Mutating a nanobody against a DUF427 protein

The target is a DUF427 domain-containing protein from Alphaproteobacteria.

Target sequence: MPMSILKIYPAQGTWVVRAGGSVIGESTRALELVQRDWPFVIYFPREDIAGAVLDPSPRKLECDDRGTGEFFHVSSPEGLIENAAYSITAPHDGAEQLKDYLAFDAGKVTVERV

Starting nanobody, numbered sequentially along the chain: QVQLVESGGGLVQPGGSLRLSCAASGFIFRNSNMNWVRQPPGKGLEWVSGISGKNGRTVYADSVEGRFTIIRDNDKKMVYLQMTSLKTEDTAVYYCAKDPMGFFTTGGSGYEHEGQGTQVTVSS

In silico complex, binder last:
Amino acid sequence: MPMSILKIYPAQGTWVVRAGGSVIGESTRALELVQRDWPFVIYFPREDIAGAVLDPSPRKLECDDRGTGEFFHVSSPEGLIENAAYSITAPHDGAEQLKDYLAFDAGKVTVERV
Amino acid sequence: QVQLVESGGGLVQPGGSLRLSCAASGFIFRNSNMNWVRQPPGKGLEWVSGISGKNGRTVYADSVEGRFTIIRDNDKKMVYLQMTSLKTEDTAVYYCAKDPMGFFTTGGSGYEHEGQGTQVTVSS
Repeated sequence: MPMSILKIYPAQGTWVVRAGGSVIGESTRALELVQRDWPFVIYFPREDIAGAVLDPSPRKLECDDRGTGEFFHVSSPEGLIENAAYSITAPHDGAEQLKDYLAFDAGKVTVERV
Repeated sequence: QVQLVESGGGLVQPGGSLRLSCAASGFIFRNSNMNWVRQPPGKGLEWVSGISGKNGRTVYADSVEGRFTIIRDNDKKMVYLQMTSLKTEDTAVYYCAKDPMGFFTTGGSGYEHEGQGTQVTVSS
């Protein structure tokens, strides 16, 4: 089975996360994770996300190529969006830069560059 | 709520073909990477194939490359797995899975699969 190769770069520009239309985070210091030819994933510094909208989830994150961590529910004006964010708290080698950053499920919230 | 409903499984002979379908709802389908994973008898989940939401690129496990084709239809919110040249080792329950973290290998809690799956049995 081929090893996944992770490339992590500073994400160019300003990135925004919206939940139900409301901006819940904005960063000029986000990281971009690139894996092969798949679309990149944007990771936000924890301090750039509104902590009050994040509720810890009992669901644990286990990822063979990035590490382990936890999920969060995201509160929005339209209600709770279950398991819409996650953080890698125990990264594997090659993913250490992502430790304690937050990433979001693009199928549940909007992540975009402005 | 994420809902994924698989169908199209059945009993086929080696060398046969099947097309699996997955109906998706409860999330922004066009933004989501979608995957097929399978669980062979007495074994854990095994990743089969993935298709990107953004650019439609596909990737396959080595064991199925050249035989299986993953297809998505964003208008109908459907994912398909066209399987050809089936082998007995392809026998498994097949699940459609949404990937919240981008594309990565199976075995973790990162996939969401809410349906019962669809059984594929390849036997003489």

All structures and binding effects described here are computed predictions, and none is measured.

Do glycine 50 to leucine, glycine 110 to arginine and tyrosine 111 to histidine make the nanobody a better or a worse binder? A worse one, by prediction. Originally, binder Gly50 grazes target Trp38, Gly110 grazes target Arg59 and Glu62, and the Tyr111 backbone hydrogen-bonds to Arg59. Large side chains may not fit where the glycines sit, but the design has no reliable pose in which to check. The starting nanobody remains the template, meaning the best design so far, on which the next is built.

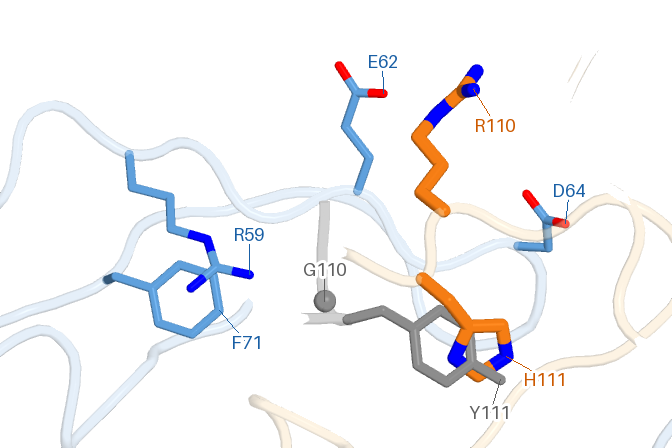
Glycine 110 to arginine and tyrosine 111 to histidine, overlaid on the earlier pose, with old side chains gray, new ones orange and target Arg59, Glu62, Asp64 and Phe71 blue. These views use one predicted model apiece and draw its polar contacts as dashes; the text follows the consensus of the predictions, so the two can differ.

Where does a design with serine 52 to tyrosine, phenylalanine 103 to isoleucine and serine 109 to aspartate stand relative to the template? Behind it in predicted binding. In the template, Ser52 and Phe103 rest against target Trp38, and Ser109 hydrogen-bonds with target Arg59, Lys60 and Glu62. An aspartate might be repelled by Glu62, but the new complex cannot be modelled with confidence, and no single mutation can be blamed.

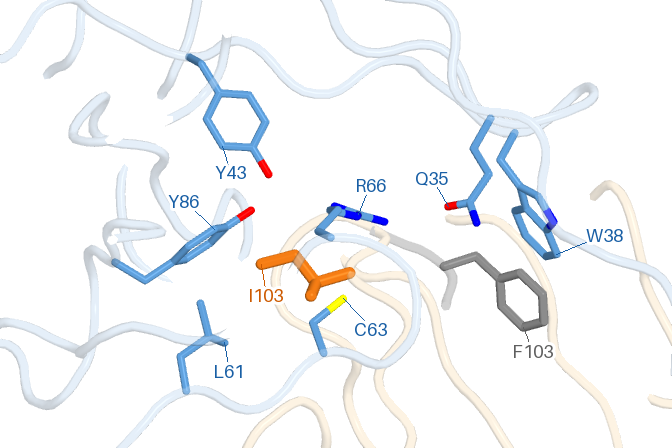
Phenylalanine 103 to isoleucine, overlaid on the earlier pose near target Trp38, Cys63 and Arg66.

Do isoleucine 28 to threonine, asparagine 33 to serine and phenylalanine 104 to proline reduce binding? Yes, they are predicted to. Binder Ile28 lies against target Gly107, their backbones hydrogen-bonded, while Asn33 has no steady partner and Phe104 only brushes the target. Threonine offers less nonpolar surface and proline restricts a loop's shape. Either could matter, though the new contacts are too uncertain to tell.

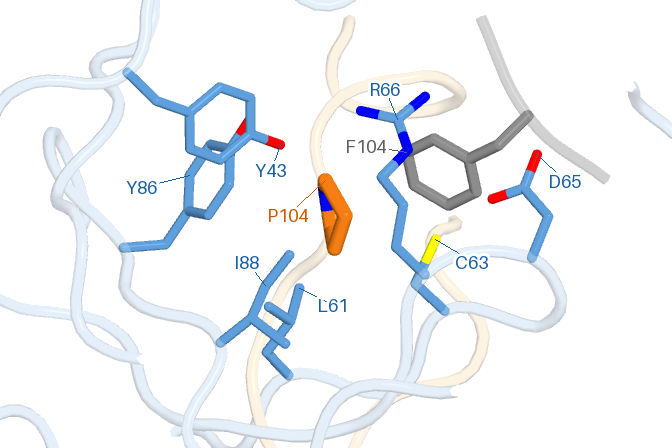
Phenylalanine 104 to proline, overlaid on the earlier pose near target Cys63, Asp65 and Arg66.

Suppose phenylalanine 104 to tyrosine is introduced alone. What happens to binding? Little change is predicted. Where the phenylalanine skims target Gln35, Asp65 and Arg66, the tyrosine settles against target Trp38. Binder Phe103 also reaches Gln35 and Arg66, and the backbone of binder Gly107 bonds to target Asp64. These added contacts bring no clear advantage, so the template stays.

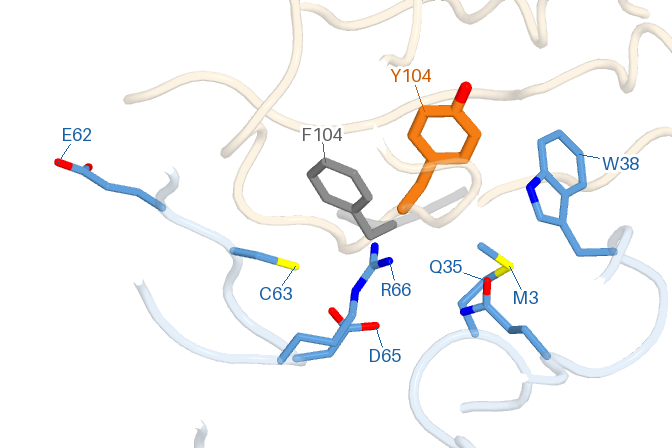
Phenylalanine 104 to tyrosine, with target Gln35, Trp38, Asp65 and Arg66.

Does valine 59 to tyrosine give a better or a worse binder? Neither; predicted binding stays comparable. Binder Val59 sits against target Trp38. Tyrosine keeps that contact, extends to target Pro2 and Asp37, and hydrogen-bonds to Asp37. Contacts with target Met1 appear elsewhere, but binder Ser52 loses Trp38, so gains and losses may cancel. Valine is retained.

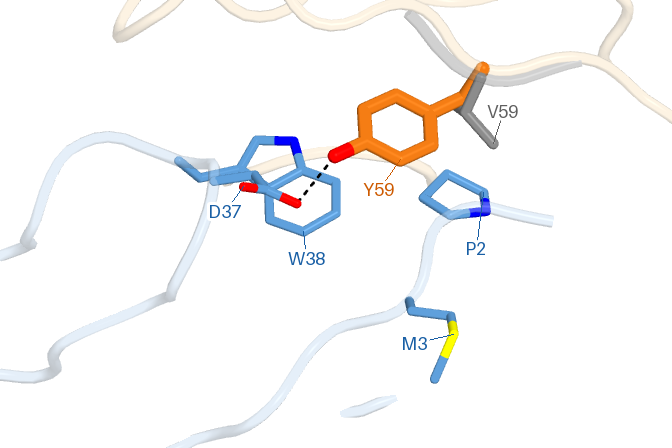
Valine 59 to tyrosine near target Pro2, Asp37 and Trp38, with the old binder overlaid on the new pose.

Where do arginine 57 to phenylalanine, glycine 108 to leucine and glycine 110 to asparagine place the design? Ahead of the template in predicted binding. Binder Arg57 meets only target Asp37, whereas Phe57 also meets Trp38, a natural partner for an aromatic ring. Binder Asn110 turns a glancing contact into hydrogen bonds with target Arg59 and Glu62 and packing against Leu61 and Glu62. Leu108 finds no steady partner. Elsewhere, binder Phe103 gains target Cys63 and Arg66, while binder Met101 and Tyr111 lose backbone hydrogen bonds. The credit cannot be divided here, and all three mutations enter the template.

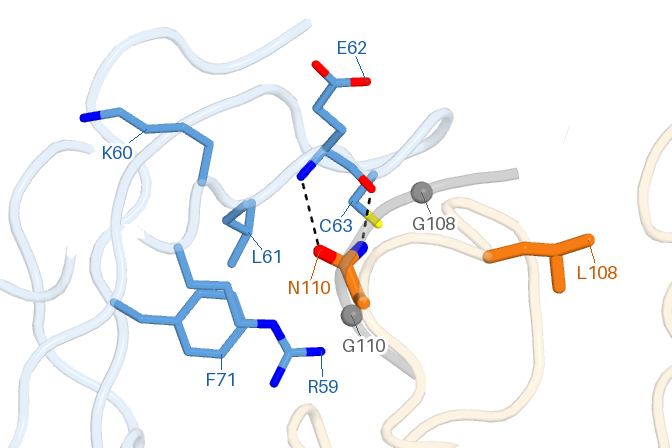
Glycine 110 to asparagine and glycine 108 to leucine, with target Arg59, Lys60, Leu61 and Glu62.

Does asparagine 110 to valine reduce binding? No, predicted binding holds. Valine gives up the contacts with target Leu61 and Glu62 and leans on Cys63 instead, while binder Thr106 gains a hydrogen bond to target Asp64. Both asparagine and valine bond to target Arg59 through their backbone, which may explain why such different side chains serve equally. The template keeps Asn110.

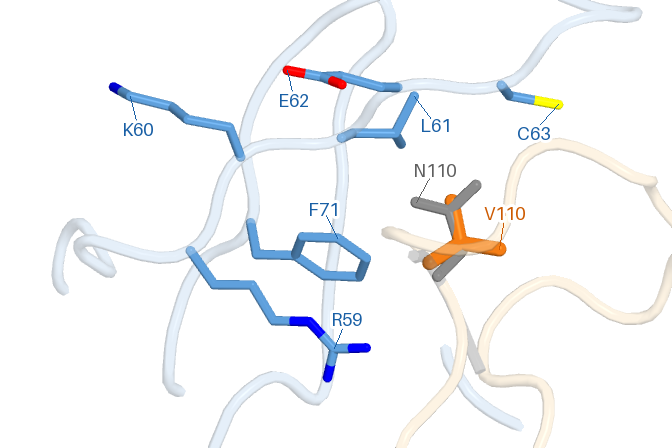
Asparagine 110 to valine, with target Arg59, Leu61, Glu62 and Cys63.

Suppose serine 52 to lysine, phenylalanine 57 to isoleucine and phenylalanine 104 to glycine are made together. What happens to binding? It is expected to weaken. Lys52 spreads across target Asp37, Trp38 and Pro39, but Ile57 loses hold of Asp37 and Trp38, and Gly104 hardly reaches the tryptophan that Phe104 presses against in this template. Binder Met101 also leaves target Leu61 and Cys63. Removing both rings from Trp38 is a plausible cause, although this design does not isolate it.

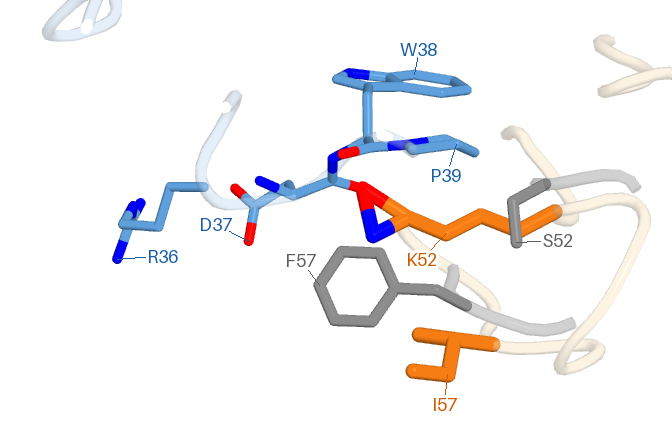
Serine 52 to lysine and phenylalanine 57 to isoleucine, with target Asp37, Trp38 and Pro39.

Does phenylalanine 103 to isoleucine, on its own, make a better or a worse binder? A better one, by prediction. The side chain stays against target Arg66 and trades Cys63 for Val41, while binder Asn55 gains a hydrogen bond to the backbone of target Asp37. The branched hydrocarbon may sit more comfortably beside the nonpolar valine. Ile103 joins the template. It also appears in an earlier losing trio, a reminder that a combination says little about each of its members.

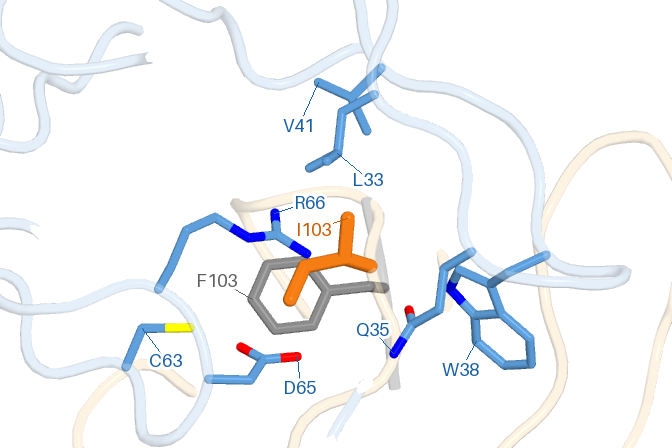
Phenylalanine 103 to isoleucine, with target Val41, Cys63 and Arg66.

How does a design with phenylalanine 57 to histidine, threonine 105 to glutamate and tyrosine 111 to lysine compare with the template? It falls far behind in predicted binding. His57 keeps target Asp37 but loses Trp38. Glu105, replacing a threonine in only light contact, reaches target Cys63 and brings its negative charge close to Asp64. Lys111 adds a backbone hydrogen bond to target Arg59. Lost packing and charge repulsion may both outweigh that gain.

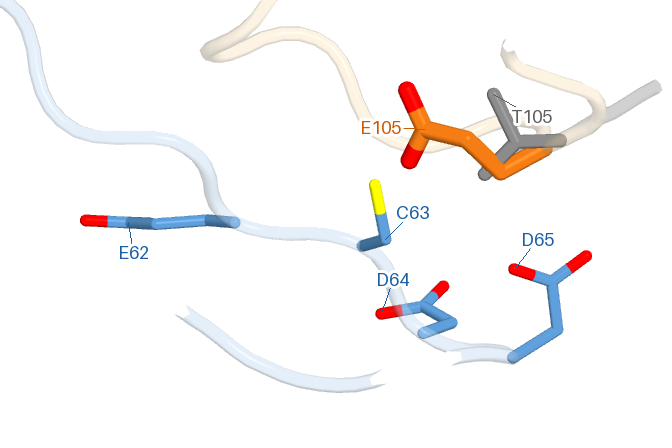
Threonine 105 to glutamate, with target Glu62, Cys63, Asp64 and Asp65.

Does glycine 102 to tyrosine reduce binding? Yes, according to the prediction. The glycine only skirts target Trp38, Pro39 and Val41, and tyrosine makes fuller contact with the first two. On either side, however, backbone hydrogen bonds disappear, from binder Met101 to target Tyr86 and from binder Phe104 to target Gln35. The loop may need glycine's small size or flexibility to place those neighbors.

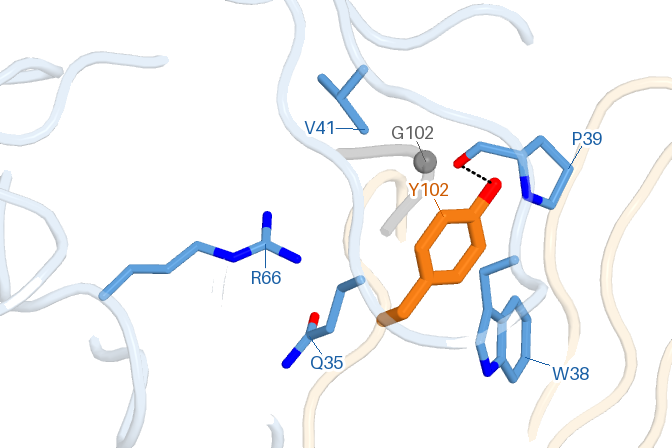
Glycine 102 to tyrosine near target Gln35, Trp38 and Pro39, with the old binder overlaid on the new pose.

Suppose phenylalanine 57 to lysine is the only mutation. What happens to binding? It is predicted to weaken. The ring lies against target Asp37 and Trp38, and lysine scarcely reaches either, despite a charge that could attract the aspartate. This suggests that the position rewards packing more than charge, in keeping with the poorer designs that carry arginine, isoleucine or histidine there.

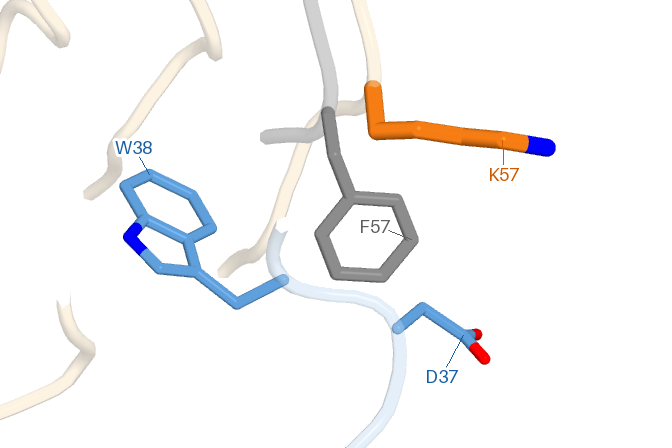
Phenylalanine 57 to lysine, with target Asp37 and Trp38.

On the present template, does valine 59 to tyrosine give a better or a worse binder? A far worse one, by prediction. Tyrosine keeps valine's contact with target Trp38 and bonds to the backbone of Asp37, but binder Asn33 and Ser52 lose Trp38, and binder Asn31 no longer rests on target Ala106. The same mutation is neutral in the starting nanobody. Perhaps, with Phe57 now beside Trp38, another ring fits only by displacing its neighbors.

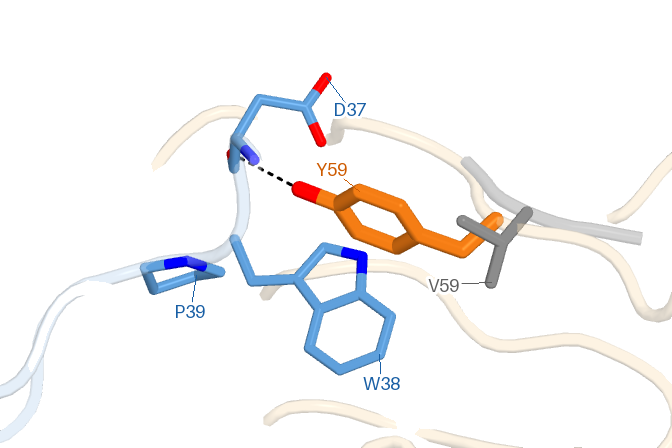
Valine 59 to tyrosine, with target Asp37, Trp38 and Pro39.

Where does serine 52 to tyrosine, alone, stand against the template? Far behind in predicted binding. Both residues lie against target Trp38 and Pro39. Binder Asn33 loses Trp38, while binder Val59 and Met101 pick up target Met1 and Arg66, respectively. These shifts do not explain so large a drop, although crowding by the ring is possible.

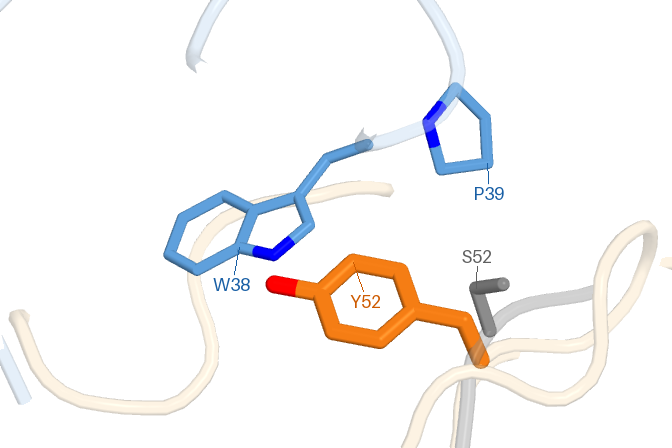
Serine 52 to tyrosine, with target Trp38 and Pro39.

Do phenylalanine 27 to asparagine, asparagine 31 to methionine and threonine 106 to tyrosine reduce binding? Yes, the predicted loss is large. In the template, Asn31 hydrogen-bonds to the backbone of target Ala106, Phe27 grazes target Gly107, and Thr106 has no lasting contact. A methionine side chain cannot donate that bond, and losing Phe27 might unsettle the binder's own loop. With no dependable pose for this design, both ideas remain conjecture.

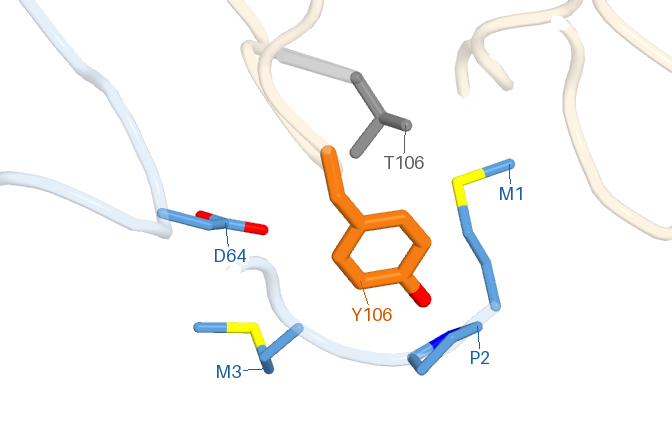
Threonine 106 to tyrosine, with target Met1, Pro2, Met3 and Asp64.

Suppose glycine 50 to tyrosine is introduced. What happens to binding? It is expected to weaken sharply. Binder Gly50 lies just within reach of target Trp38, and with tyrosine there no convincing complex emerges. The earlier design carrying Leu50 also lacks one, which suggests there is little room for a bulky side chain here.

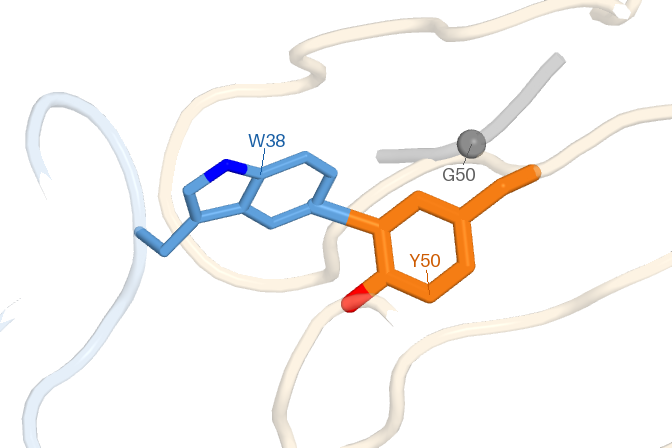
Glycine 50 to tyrosine, with target Trp38.

Does phenylalanine 104 to arginine make a better or a worse binder? A better one, as modelled. Arginine preserves the backbone hydrogen bond to target Gln35 and the packing against Trp38, and adds a bond to the backbone of target Arg36. Binder Gly102 and Thr105 gain hydrogen bonds to target Gln35 and Asp65, respectively, though binder Asn55 loses its bond to Asp37. Arginine's long stem seems to stand in for the ring, and the new bonds apparently outweigh the nearby positive charge of Arg36. Arg104 enters the template.

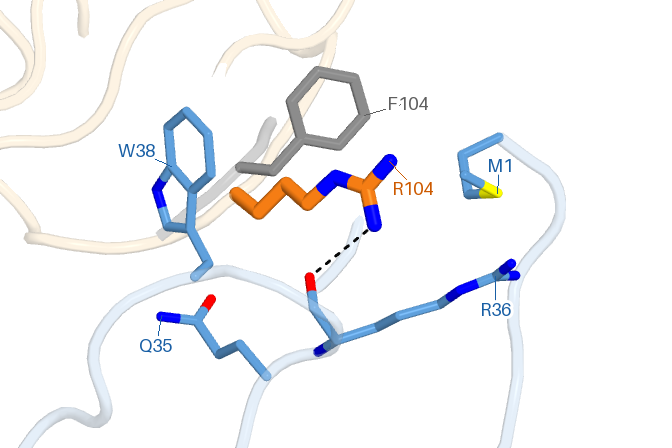
Phenylalanine 104 to arginine, with target Gln35, Arg36 and Trp38.

Where does serine 52 to glycine leave the design relative to the template? Far behind in predicted binding. Serine fits against target Trp38 and Pro39, while glycine hardly meets them. Removing the side chain may leave a gap or loosen the binder's loop. Since tyrosine also fares badly, the position seems to need a side chain, but a small one.

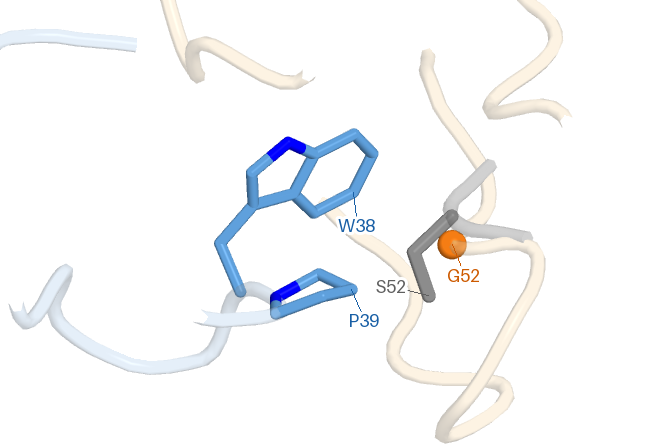
Serine 52 to glycine, with target Trp38 and Pro39.

Does isoleucine 103 to tyrosine reduce binding? No, it is predicted to hold. In this template isoleucine rests only on target Arg66. Tyrosine adds target Leu33, Cys63 and Tyr86, with hydrogen bonds to Tyr43 and Tyr86 and, through its backbone, to Trp38. The site evidently has room for a ring, but the contacts do not explain why this richer network brings no gain. Ile103 stays.

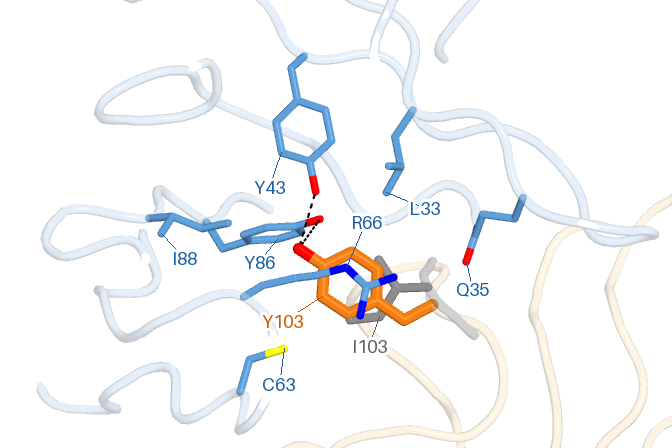
Isoleucine 103 to tyrosine, with target Leu33, Tyr43, Cys63, Arg66 and Tyr86.

The best design overall carries arginine 57 to phenylalanine, phenylalanine 103 to isoleucine, phenylalanine 104 to arginine, glycine 108 to leucine and glycine 110 to asparagine. It is predicted to bind far better than the starting nanobody, and its interface is modelled with confidence.

Final sequence: QVQLVESGGGLVQPGGSLRLSCAASGFIFRNSNMNWVRQPPGKGLEWVSGISGKNGFTVYADSVEGRFTIIRDNDKKMVYLQMTSLKTEDTAVYYCAKDPMGIRTTGLSNYEHEGQGTQVTVSS

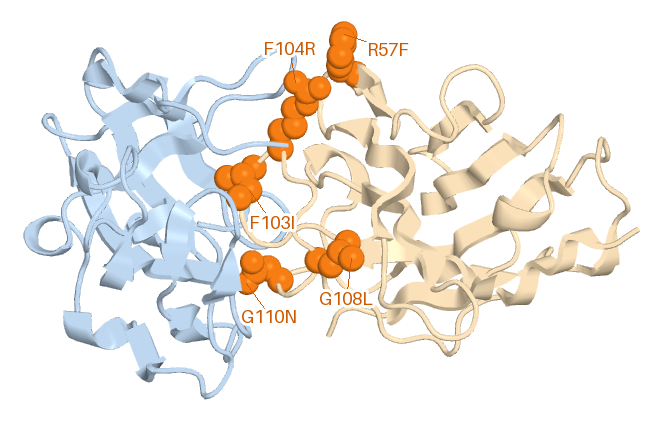
The whole final complex, with the target pale blue, the binder pale orange and the side chains that differ from the start as orange spheres.

The predictions favor a binder that fits closely around target Asp37, Trp38 and Pro39 without crowding them. On the binder, that means a small serine at 52, a nonpolar ring at 57, a compact valine at 59, and glycines at 50 and 102. Position 103 takes isoleucine or tyrosine against target Arg66, and 104 does best with arginine, which can both pack and hydrogen-bond. Position 110 accepts asparagine or valine, with its backbone bonded to target Arg59.

Other contacts persist from start to finish, though none is tested alone. Binder Ile28 and Asn31 hold target Gly107 and Ala106, binder Pro100 and Met101 cover the nonpolar patch of target Leu61, Cys63, Phe71 and Tyr86, and salt bridges join binder Lys98 to target Asp105 and binder Glu112 to target Arg59 and Lys108.

The predictions disfavor bulky rings at binder positions 50, 52 and 102, and at 59 in the improved template, along with glycine at 52 and lysine at 57. Less certainly, since the evidence comes from combined mutations, they argue against adding acidic side chains near target Glu62 and Asp64. Throughout, they favor preserving the neighbors' fit over simply adding contacts.